Scientist: The target is a DUF86 domain-containing protein.

Target sequence: MKKDDTVYLRHILDAIAQIELYLQGVSREHFLRTKLLQDGVVRQLEIIGEASRNLSDELRQRHPEVPWSQIISLRNRVIHAYFNVSVEIVWEIAQNDLPVLRSQIKSILTELAGS

Starting minibinder: MIEEILKKLRALLDSDDPDKEYEIVELFKENGFHDRWFLLEFASNLADGEYSKEDLIELFEKYYEENQ

A model of the two together, with the target as the first chain:
């Protein structure tokens, strides 16, 4: 299953790229008042969670710097129930944590390819 | 200590305060738990009607133990 892990790692990168596209030129204030953007970003976070769940246990154990269990739990769609606090955290993840995750996933893909 | 955090968390979980998710997130931040992935996980599970108060307490306890 290294082939399967590569597929899911690319799904994570694609979802991050989609979030970056959604938020291109978008201010924090605009995001916080725009339900369509919030829903789009949350959907992509759910995709990241599902792709992360499908990664092998071996790969996740080798990369404990990534908060796999918390990310995997985000495949739950109830994030929208509390707009103010949850969407503020979603914005902060997109700005502060997704760039780190993208770098980590790219590093893992390089590791898997470089042999 | 975790006992004081758990006491406050239980009180907030028992309340009918419409802002309790915000207050719980602030409780965590005030006590040094700034991991946004965890905060979003907790907030999401709180909003999900399938999780009991005990499940949410256990979620925090597991997170606390894993991050010592």
């Amino acid at each position: 299953m290294k082939k399967d892990d590569t597929v899911y790692l690319r799904h994570i990168l694609d979802a991050i790229a989609q979030i970056e596209l959604y938020l291109q030129g978008v201010s924090r204030e605009h995001f916080l008042r725009t339900k369509l953007l919030q829903d789009g970003v949350v959907r992509q976070l759910e995709i990241i969670g599902e792709a992360s769940r499908n990664l092998s246990d071996e790969l996740r154990q080798r990369h404990p710097e990534v908060p796999w269990s918390q990310i995997i739990s985000l495949r739950n769609r109830v994030i929208h129930a509390y707009f103010n606090v949850s969407v503020e955290i979603v914005w902060e993840i997109a700005q502060n944590d997704l760039p780190v995750l993208r770098s980590q996933i790219k590093s893992i893909l390089t590791e898997l390819a470089g042999s | 200590m975790i006992e004081e955090i758990l006491k406050k968390l239980r009180a907030l979980l028992d309340s009918d305060d419409p802002d309790k998710e915000y207050e719980i997130v602030e409780l965590f931040k005030e006590n040094g738990f700034h991991d946004r992935w965890f905060l979003l996980e907790f907030a999401s599970n709180l909003a999900d009607g399938e999780y009991s108060k005990e499940d949410l307490i256990e979620l925090f306890e597991k997170y606390y133990e894993e991050n010592q």

All structures and binding outcomes here are computed predictions, with no measurements behind them.

How does the binder substitution L39Q compare with the start in affinity?

Colleague: It matches it closely in the prediction. Leucine and glutamine alike only graze target Ile89, and a new salt bridge from binder Glu41 to target Arg77 brings no clear benefit. The start remains the parent, the best design so far.

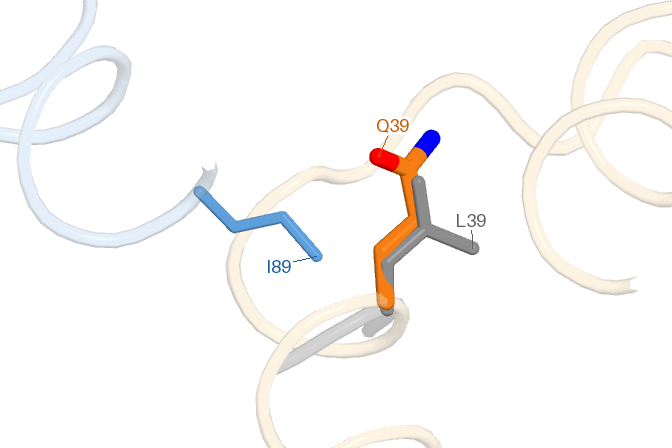
L39Q beside target Ile89, with the old side chain gray, the new one orange and target residues blue. These views use one predicted model apiece and draw its polar contacts as dashes; a bond that most other predictions lack is treated as absent in the text.

Scientist: Are E21V, L40I and D48W together likely to strengthen binding?

Colleague: No, they are predicted to weaken it greatly. The parent's Leu40, on helix 3, nestles among target Leu74, Ile79, Ser86, Ile89, Val90 and Ile93. Branching closer to the backbone may spoil that fit, but this design has no reliable placement to inspect.

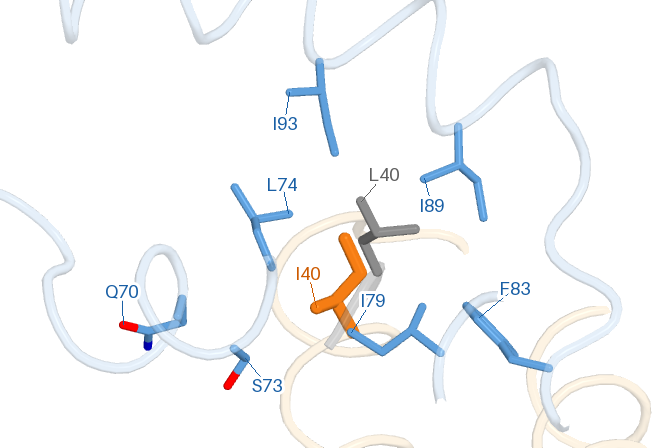
L40I near target Leu74, Ile79, Ile89 and Ile93.

Scientist: After E21M, D48H and Y63T, does the binder attach better?

Colleague: No, it is expected to attach far less well. Of the three parent residues, only Tyr63 makes substantial contact, against target Gln70. Threonine may be too short to replace it, though the binding arrangement is uncertain and no substitution can be singled out.

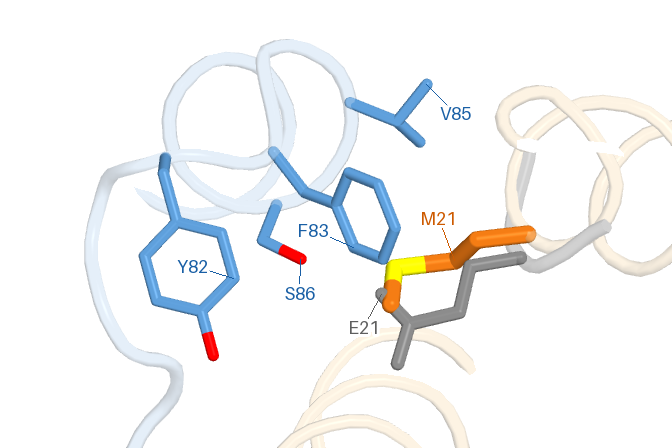
E21M near target Tyr82, Phe83 and Val85.

Scientist: Should the combination P18D, Y22W and F38Y be avoided?

Colleague: Yes, predicted binding drops. Binder Trp22 extends beyond target Val85 to Asn84 and Glu88, and binder Tyr38 gains a hydrogen bond to target Gln70. The binder's Asp18 makes no lasting contact, while its Trp37 loses target Leu101. Added surface contacts may not repay disturbed hydrophobic packing.

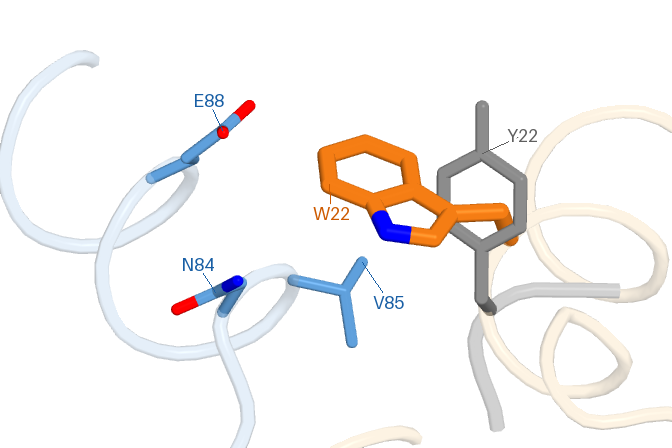
Y22W with target Asn84, Val85 and Glu88.

Scientist: Is the design with F38P and L40K going to bind worse?

Colleague: Yes, far worse by prediction, with no dependable bound structure. Proline may disrupt binder helix 3, and lysine brings a charge to the target's greasy pocket. Either could be enough.

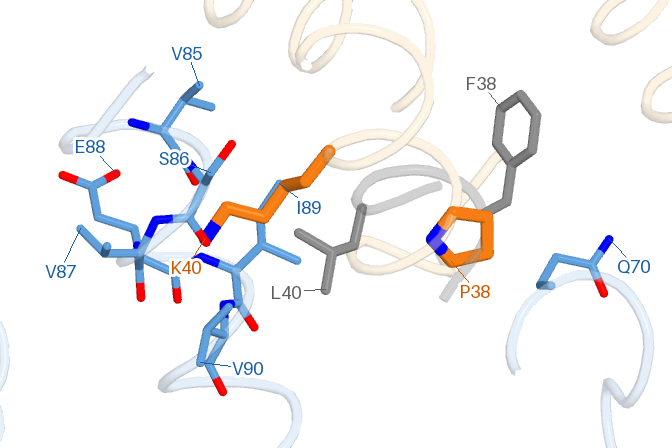
L40K and F38P laid onto the parent's pose, near target Gln70, Ser86, Ile89 and Val90.

Scientist: Are L39M, L40H and D48L likely to hurt the interaction?

Colleague: Yes, the predicted harm is large. Polar histidine seems a poor substitute for binder Leu40 among aliphatic target side chains, but with three changes and no trustworthy placement, that is an inference.

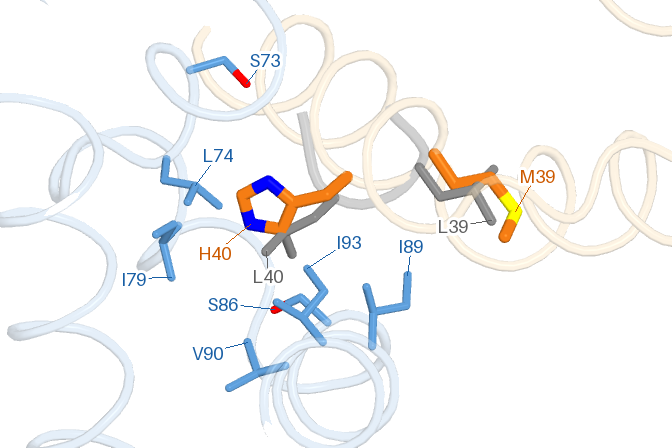
L40H and L39M near target Leu74, Ile89, Val90 and Ile93.

Scientist: How does Y22R compare with the parent?

Colleague: It outperforms it in predicted affinity. Binder Tyr22, on helix 2, rests against target Val85, whereas arginine forms a salt bridge with target Glu88. A long, positive side chain appears to suit that acidic neighbor. This design becomes the parent.

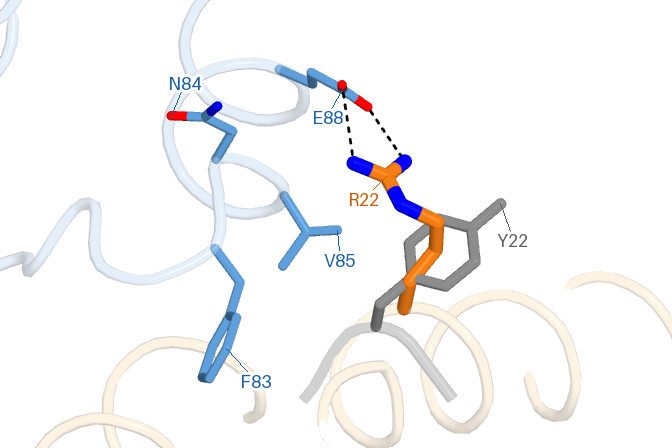
Y22R with target Val85 and Glu88.

Scientist: Are V25W, W37Y and S44F likely to strengthen binding?

Colleague: No, they are expected to weaken it. Binder Trp25 and Phe44 both reach more of the target than their predecessors. However, replacing binder Trp37 with the smaller, more polar tyrosine gives up target Leu45, Leu74, Leu98 and Leu101. Leaving that leucine-lined pocket underfilled plausibly outweighs the gains.

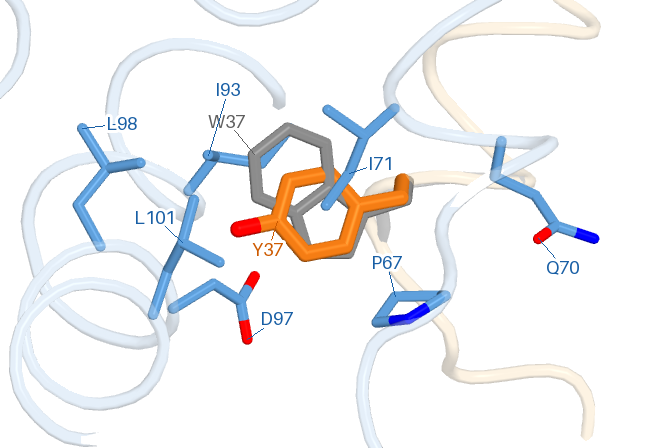
W37Y among target Ile71, Ile93, Leu98 and Leu101.

Scientist: Does the binder attach better after F38K, L39W and E41I?

Colleague: No, far less well in the prediction, and where it sits is unresolved. The parent's Glu41 hydrogen-bonds to target Ser73 and pairs with target Arg77. Isoleucine can do neither, although the added charge and bulk at the binder's lightly engaged positions 38 and 39 could also matter.

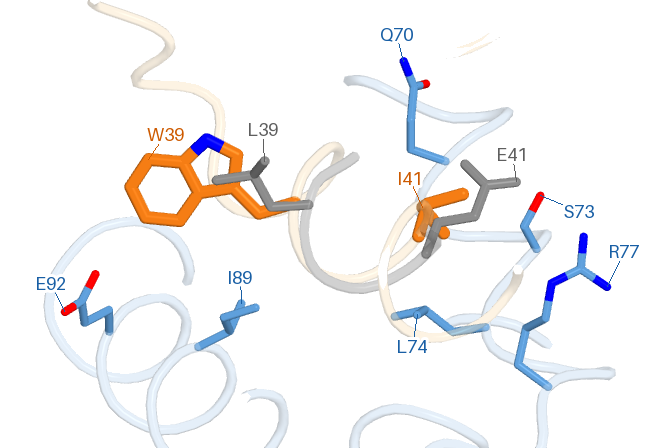
E41I and L39W near target Ser73, Arg77 and Ile89.

Scientist: Should E41H be avoided?

Colleague: Not necessarily; it is predicted to be neutral. Histidine keeps the hydrogen bond to target Ser73 but loses the salt bridge to target Arg77, suggesting that the charge is dispensable. The parent stays as it is.

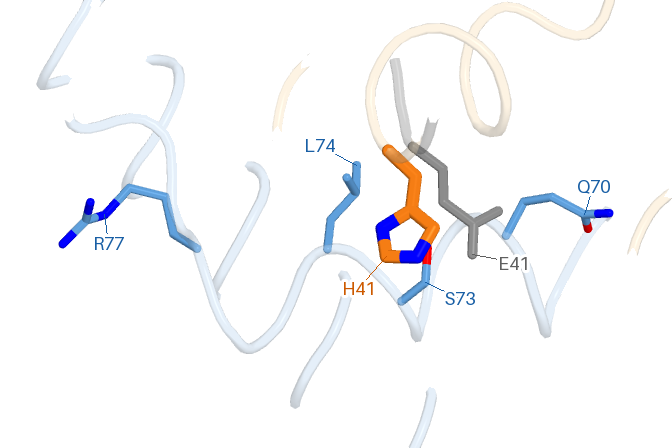
E41H with target Ser73 and Arg77.

Scientist: Will a design with E21L, L40I and A47K bind worse?

Colleague: Yes, its computed binding is far worse. In the parent, Glu21 lies against target Phe83 and Ala47 just brushes target His80. No credible complex emerges to show what replaces those contacts, but reshaping binder Leu40 is again a suspect.

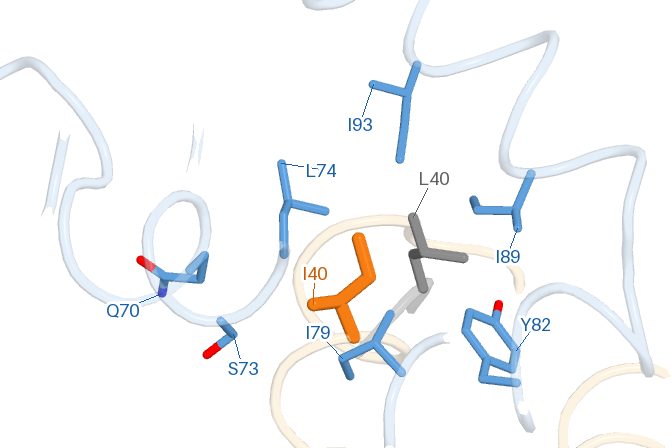
L40I near target Leu74, Ile79, Tyr82 and Ile93.

Scientist: Are P18V, R36Q and L40F likely to hurt?

Colleague: Yes, severely, according to the prediction. Glutamine cannot keep binder Arg36's salt bridge to target Asp97, and phenylalanine may crowd the pocket that holds binder Leu40. The placement is too uncertain to check either idea.

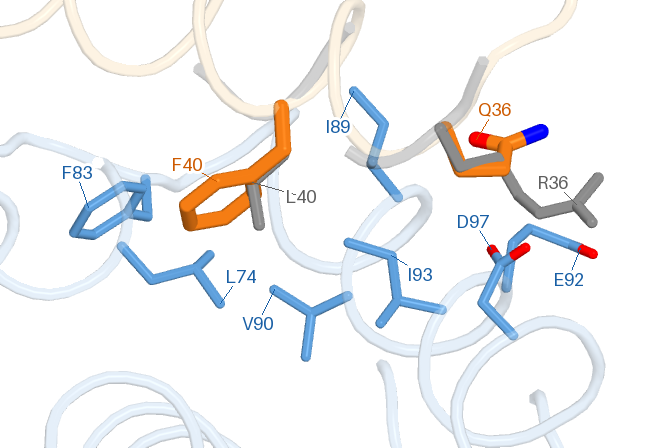
L40F and R36Q near target Leu74, Ile93 and Asp97.

Scientist: How do R36K, F38Y and L40F together compare with the parent?

Colleague: They fall far short in predicted affinity, again without a settled binding arrangement. Lysine preserves the positive charge at binder position 36, so suspicion leans toward L40F, which this design shares with the previous one.

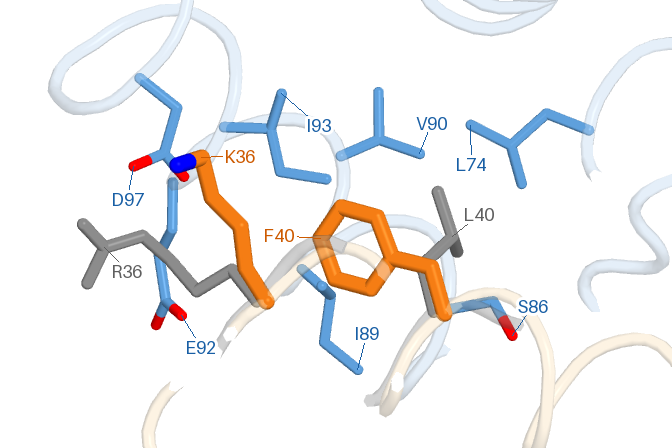
L40F and R36K laid onto the parent's pose, near target Leu74, Ile93 and Asp97.

Scientist: Is L40Y alone likely to strengthen binding?

Colleague: No, modelled binding weakens sharply. Tyrosine touches the same target residues as leucine, while binder Trp37 loses target Pro67 and binder Tyr51 loses its hydrogen bond to target Arg77. The bulky ring and its hydroxyl probably suit the pocket poorly and shift the surrounding interface.

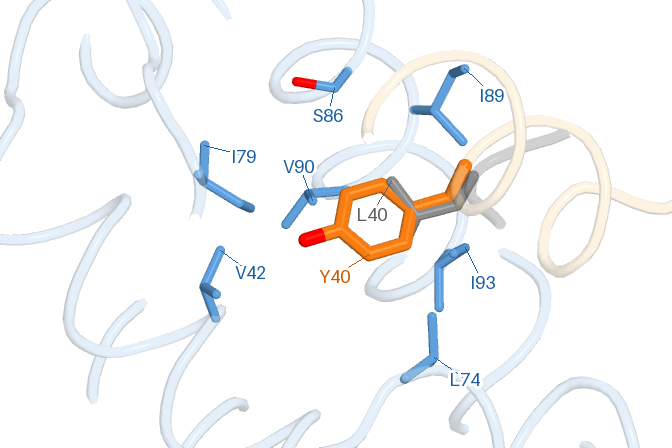
L40Y among target Leu74, Ile79, Val90 and Ile93.

Scientist: After E21A and R36A, does the binder attach better?

Colleague: Yes, it is predicted to attach better. Binder Ala21 still meets target Phe83. Binder Ala36 keeps target Ile93 but gives up Glu92, Asn96 and the Asp97 salt bridge. Elsewhere, binder Arg22 and Leu46 gain packing against target Val85 and Phe83, respectively. Small, helix-favoring alanines may let the binder settle more comfortably, though their separate effects are unknown. Both carry forward into the new parent.

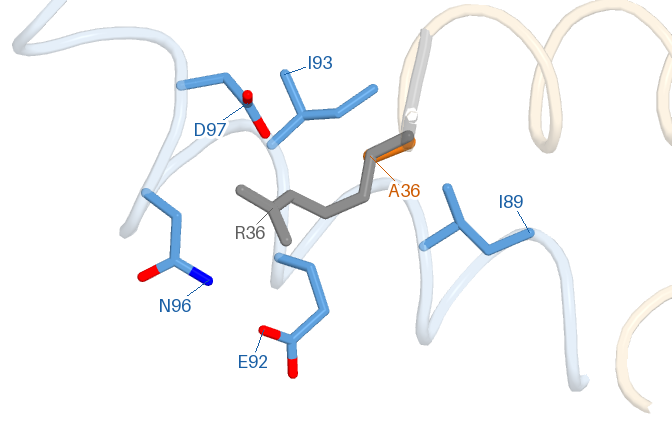
R36A with target Glu92, Ile93, Asn96 and Asp97.

Scientist: Should Y51K be avoided?

Colleague: Yes, predicted binding drops steeply. Tyr51, in a binder loop, hydrogen-bonds to target Arg77, while lysine finds no stable partner and may be repelled by that arginine. Binder Ser44 also loses target Arg77, and binder Trp37 loses target Leu74.

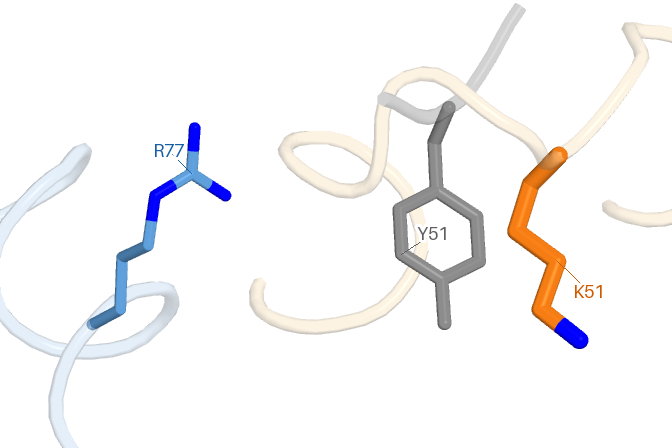
Y51K with target Arg77.

Scientist: Is the design with D35S, E41Q and A43V going to bind worse?

Colleague: No, it is expected to bind better. Binder Gln41 retains the hydrogen bond to target Ser73, binder Val43 sits against target Ser86 where alanine hardly reaches, and binder Ser35 skims target Gln70. Binder Ser44 trades packing against target Arg77 for a hydrogen bond to the backbone of target Ile79, and binder Leu40 and Ala47 gain contacts on that same loop. A closer fit there may explain the gain. All three substitutions join the parent.

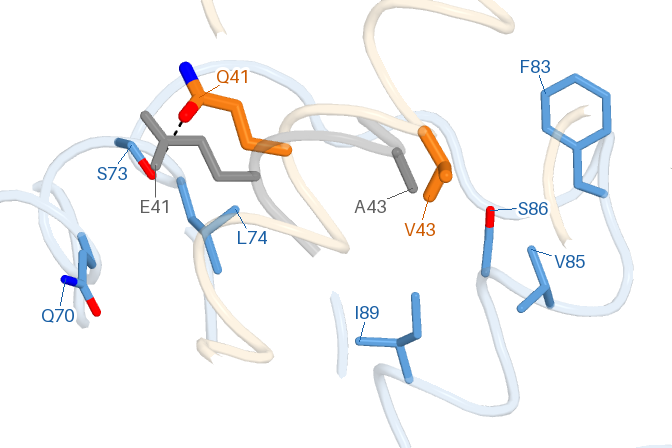
E41Q and A43V with target Ser73, Phe83 and Ser86.

Scientist: Is L40F on its own likely to hurt the interaction?

Colleague: Yes, the predicted loss is large. Phenylalanine exchanges target Val78 and Ser86 for Ile79 and Ile89. Binder Gln41 loses its hydrogen bond to target Ser73, and binder Val25 leaves target Val85, as though accommodating the ring displaces the binder.

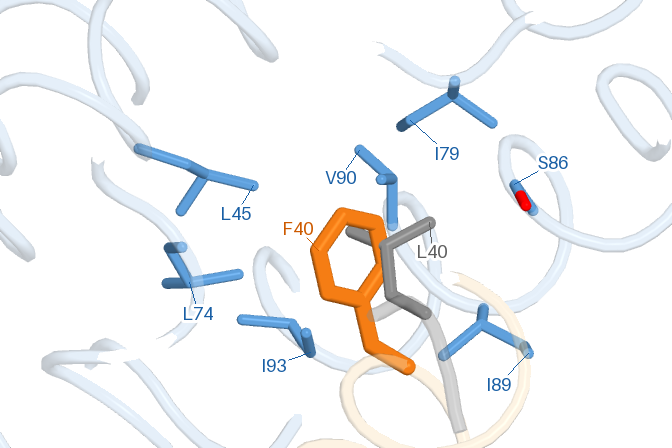
L40F among target Leu74, Ile79, Ile89 and Ile93.

Scientist: How does the design with R22Y, K29R and L40I compare with the parent?

Colleague: It falls far short in computed affinity. Binder Arg29 gains a salt bridge to target Glu92, but binder Tyr22 forfeits the one to target Glu88. Binder Ile40 touches target Ile89 in place of Val90, and the hydrogen bond to target Ser73 disappears. Both the lost charge pair and the altered pocket fit may contribute.

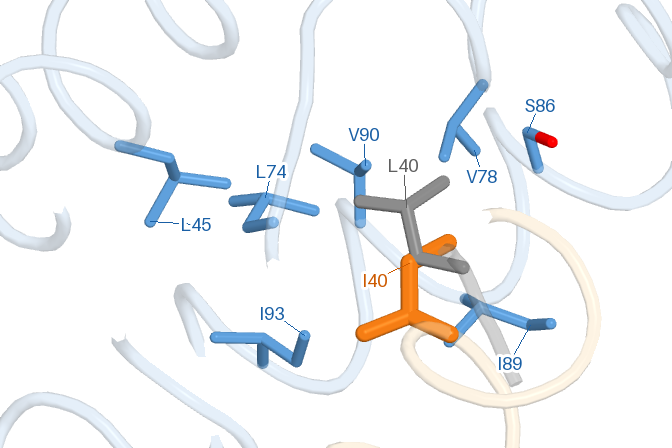
L40I among target Leu74, Val78, Ile89 and Val90.

Scientist: Which design is best overall?

Colleague: The one carrying E21A, Y22R, D35S, R36A, E41Q and A43V. It is predicted to bind far better than the start, with a confidently modelled interface.

Final sequence: MIEEILKKLRALLDSDDPDKAREIVELFKENGFHSAWFLLQFVSNLADGEYSKEDLIELFEKYYEENQ

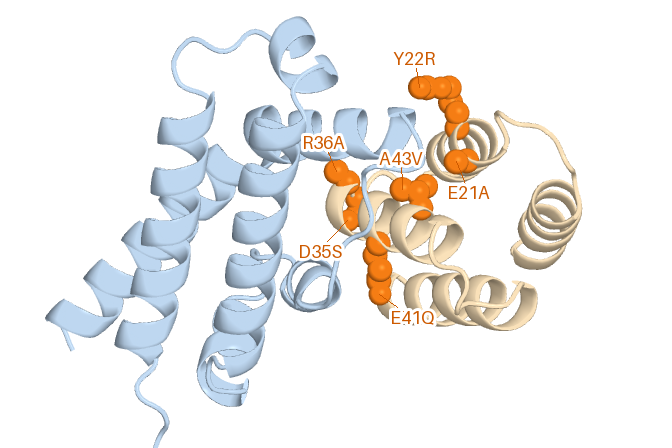
The final complex, with the target pale blue, the binder pale orange and side chains that differ from the start as orange spheres.

Scientist: What does this target want from a binder?

Colleague: The predictions favor two hydrophobic anchors on binder helix 3. Tryptophan at 37 reaches target Ile71, Leu74, Ile93, Leu98 and Leu101, and leucine at 40 fits among target Leu74, Val78, Val90 and Ile93. Beside them, binder position 41 suits a hydrogen-bonding partner for target Ser73, with no need for a charge. On helix 2, the binder's Arg22 supplies a positive partner for target Glu88.

Compact side chains are favored around these contacts, including binder Ala21, Ala36 and Val43, though each arrives as part of a group. Binder Ser44 and Ala47 lie against the target loop containing Ile79.

Above all, the predictions argue against replacing binder Leu40. Phenylalanine and tyrosine are each very costly alone, and every combination with isoleucine, histidine or lysine there fares badly. They also disfavor lysine in place of binder Tyr51 and, less certainly, a smaller ring at 37 or proline within helix 3.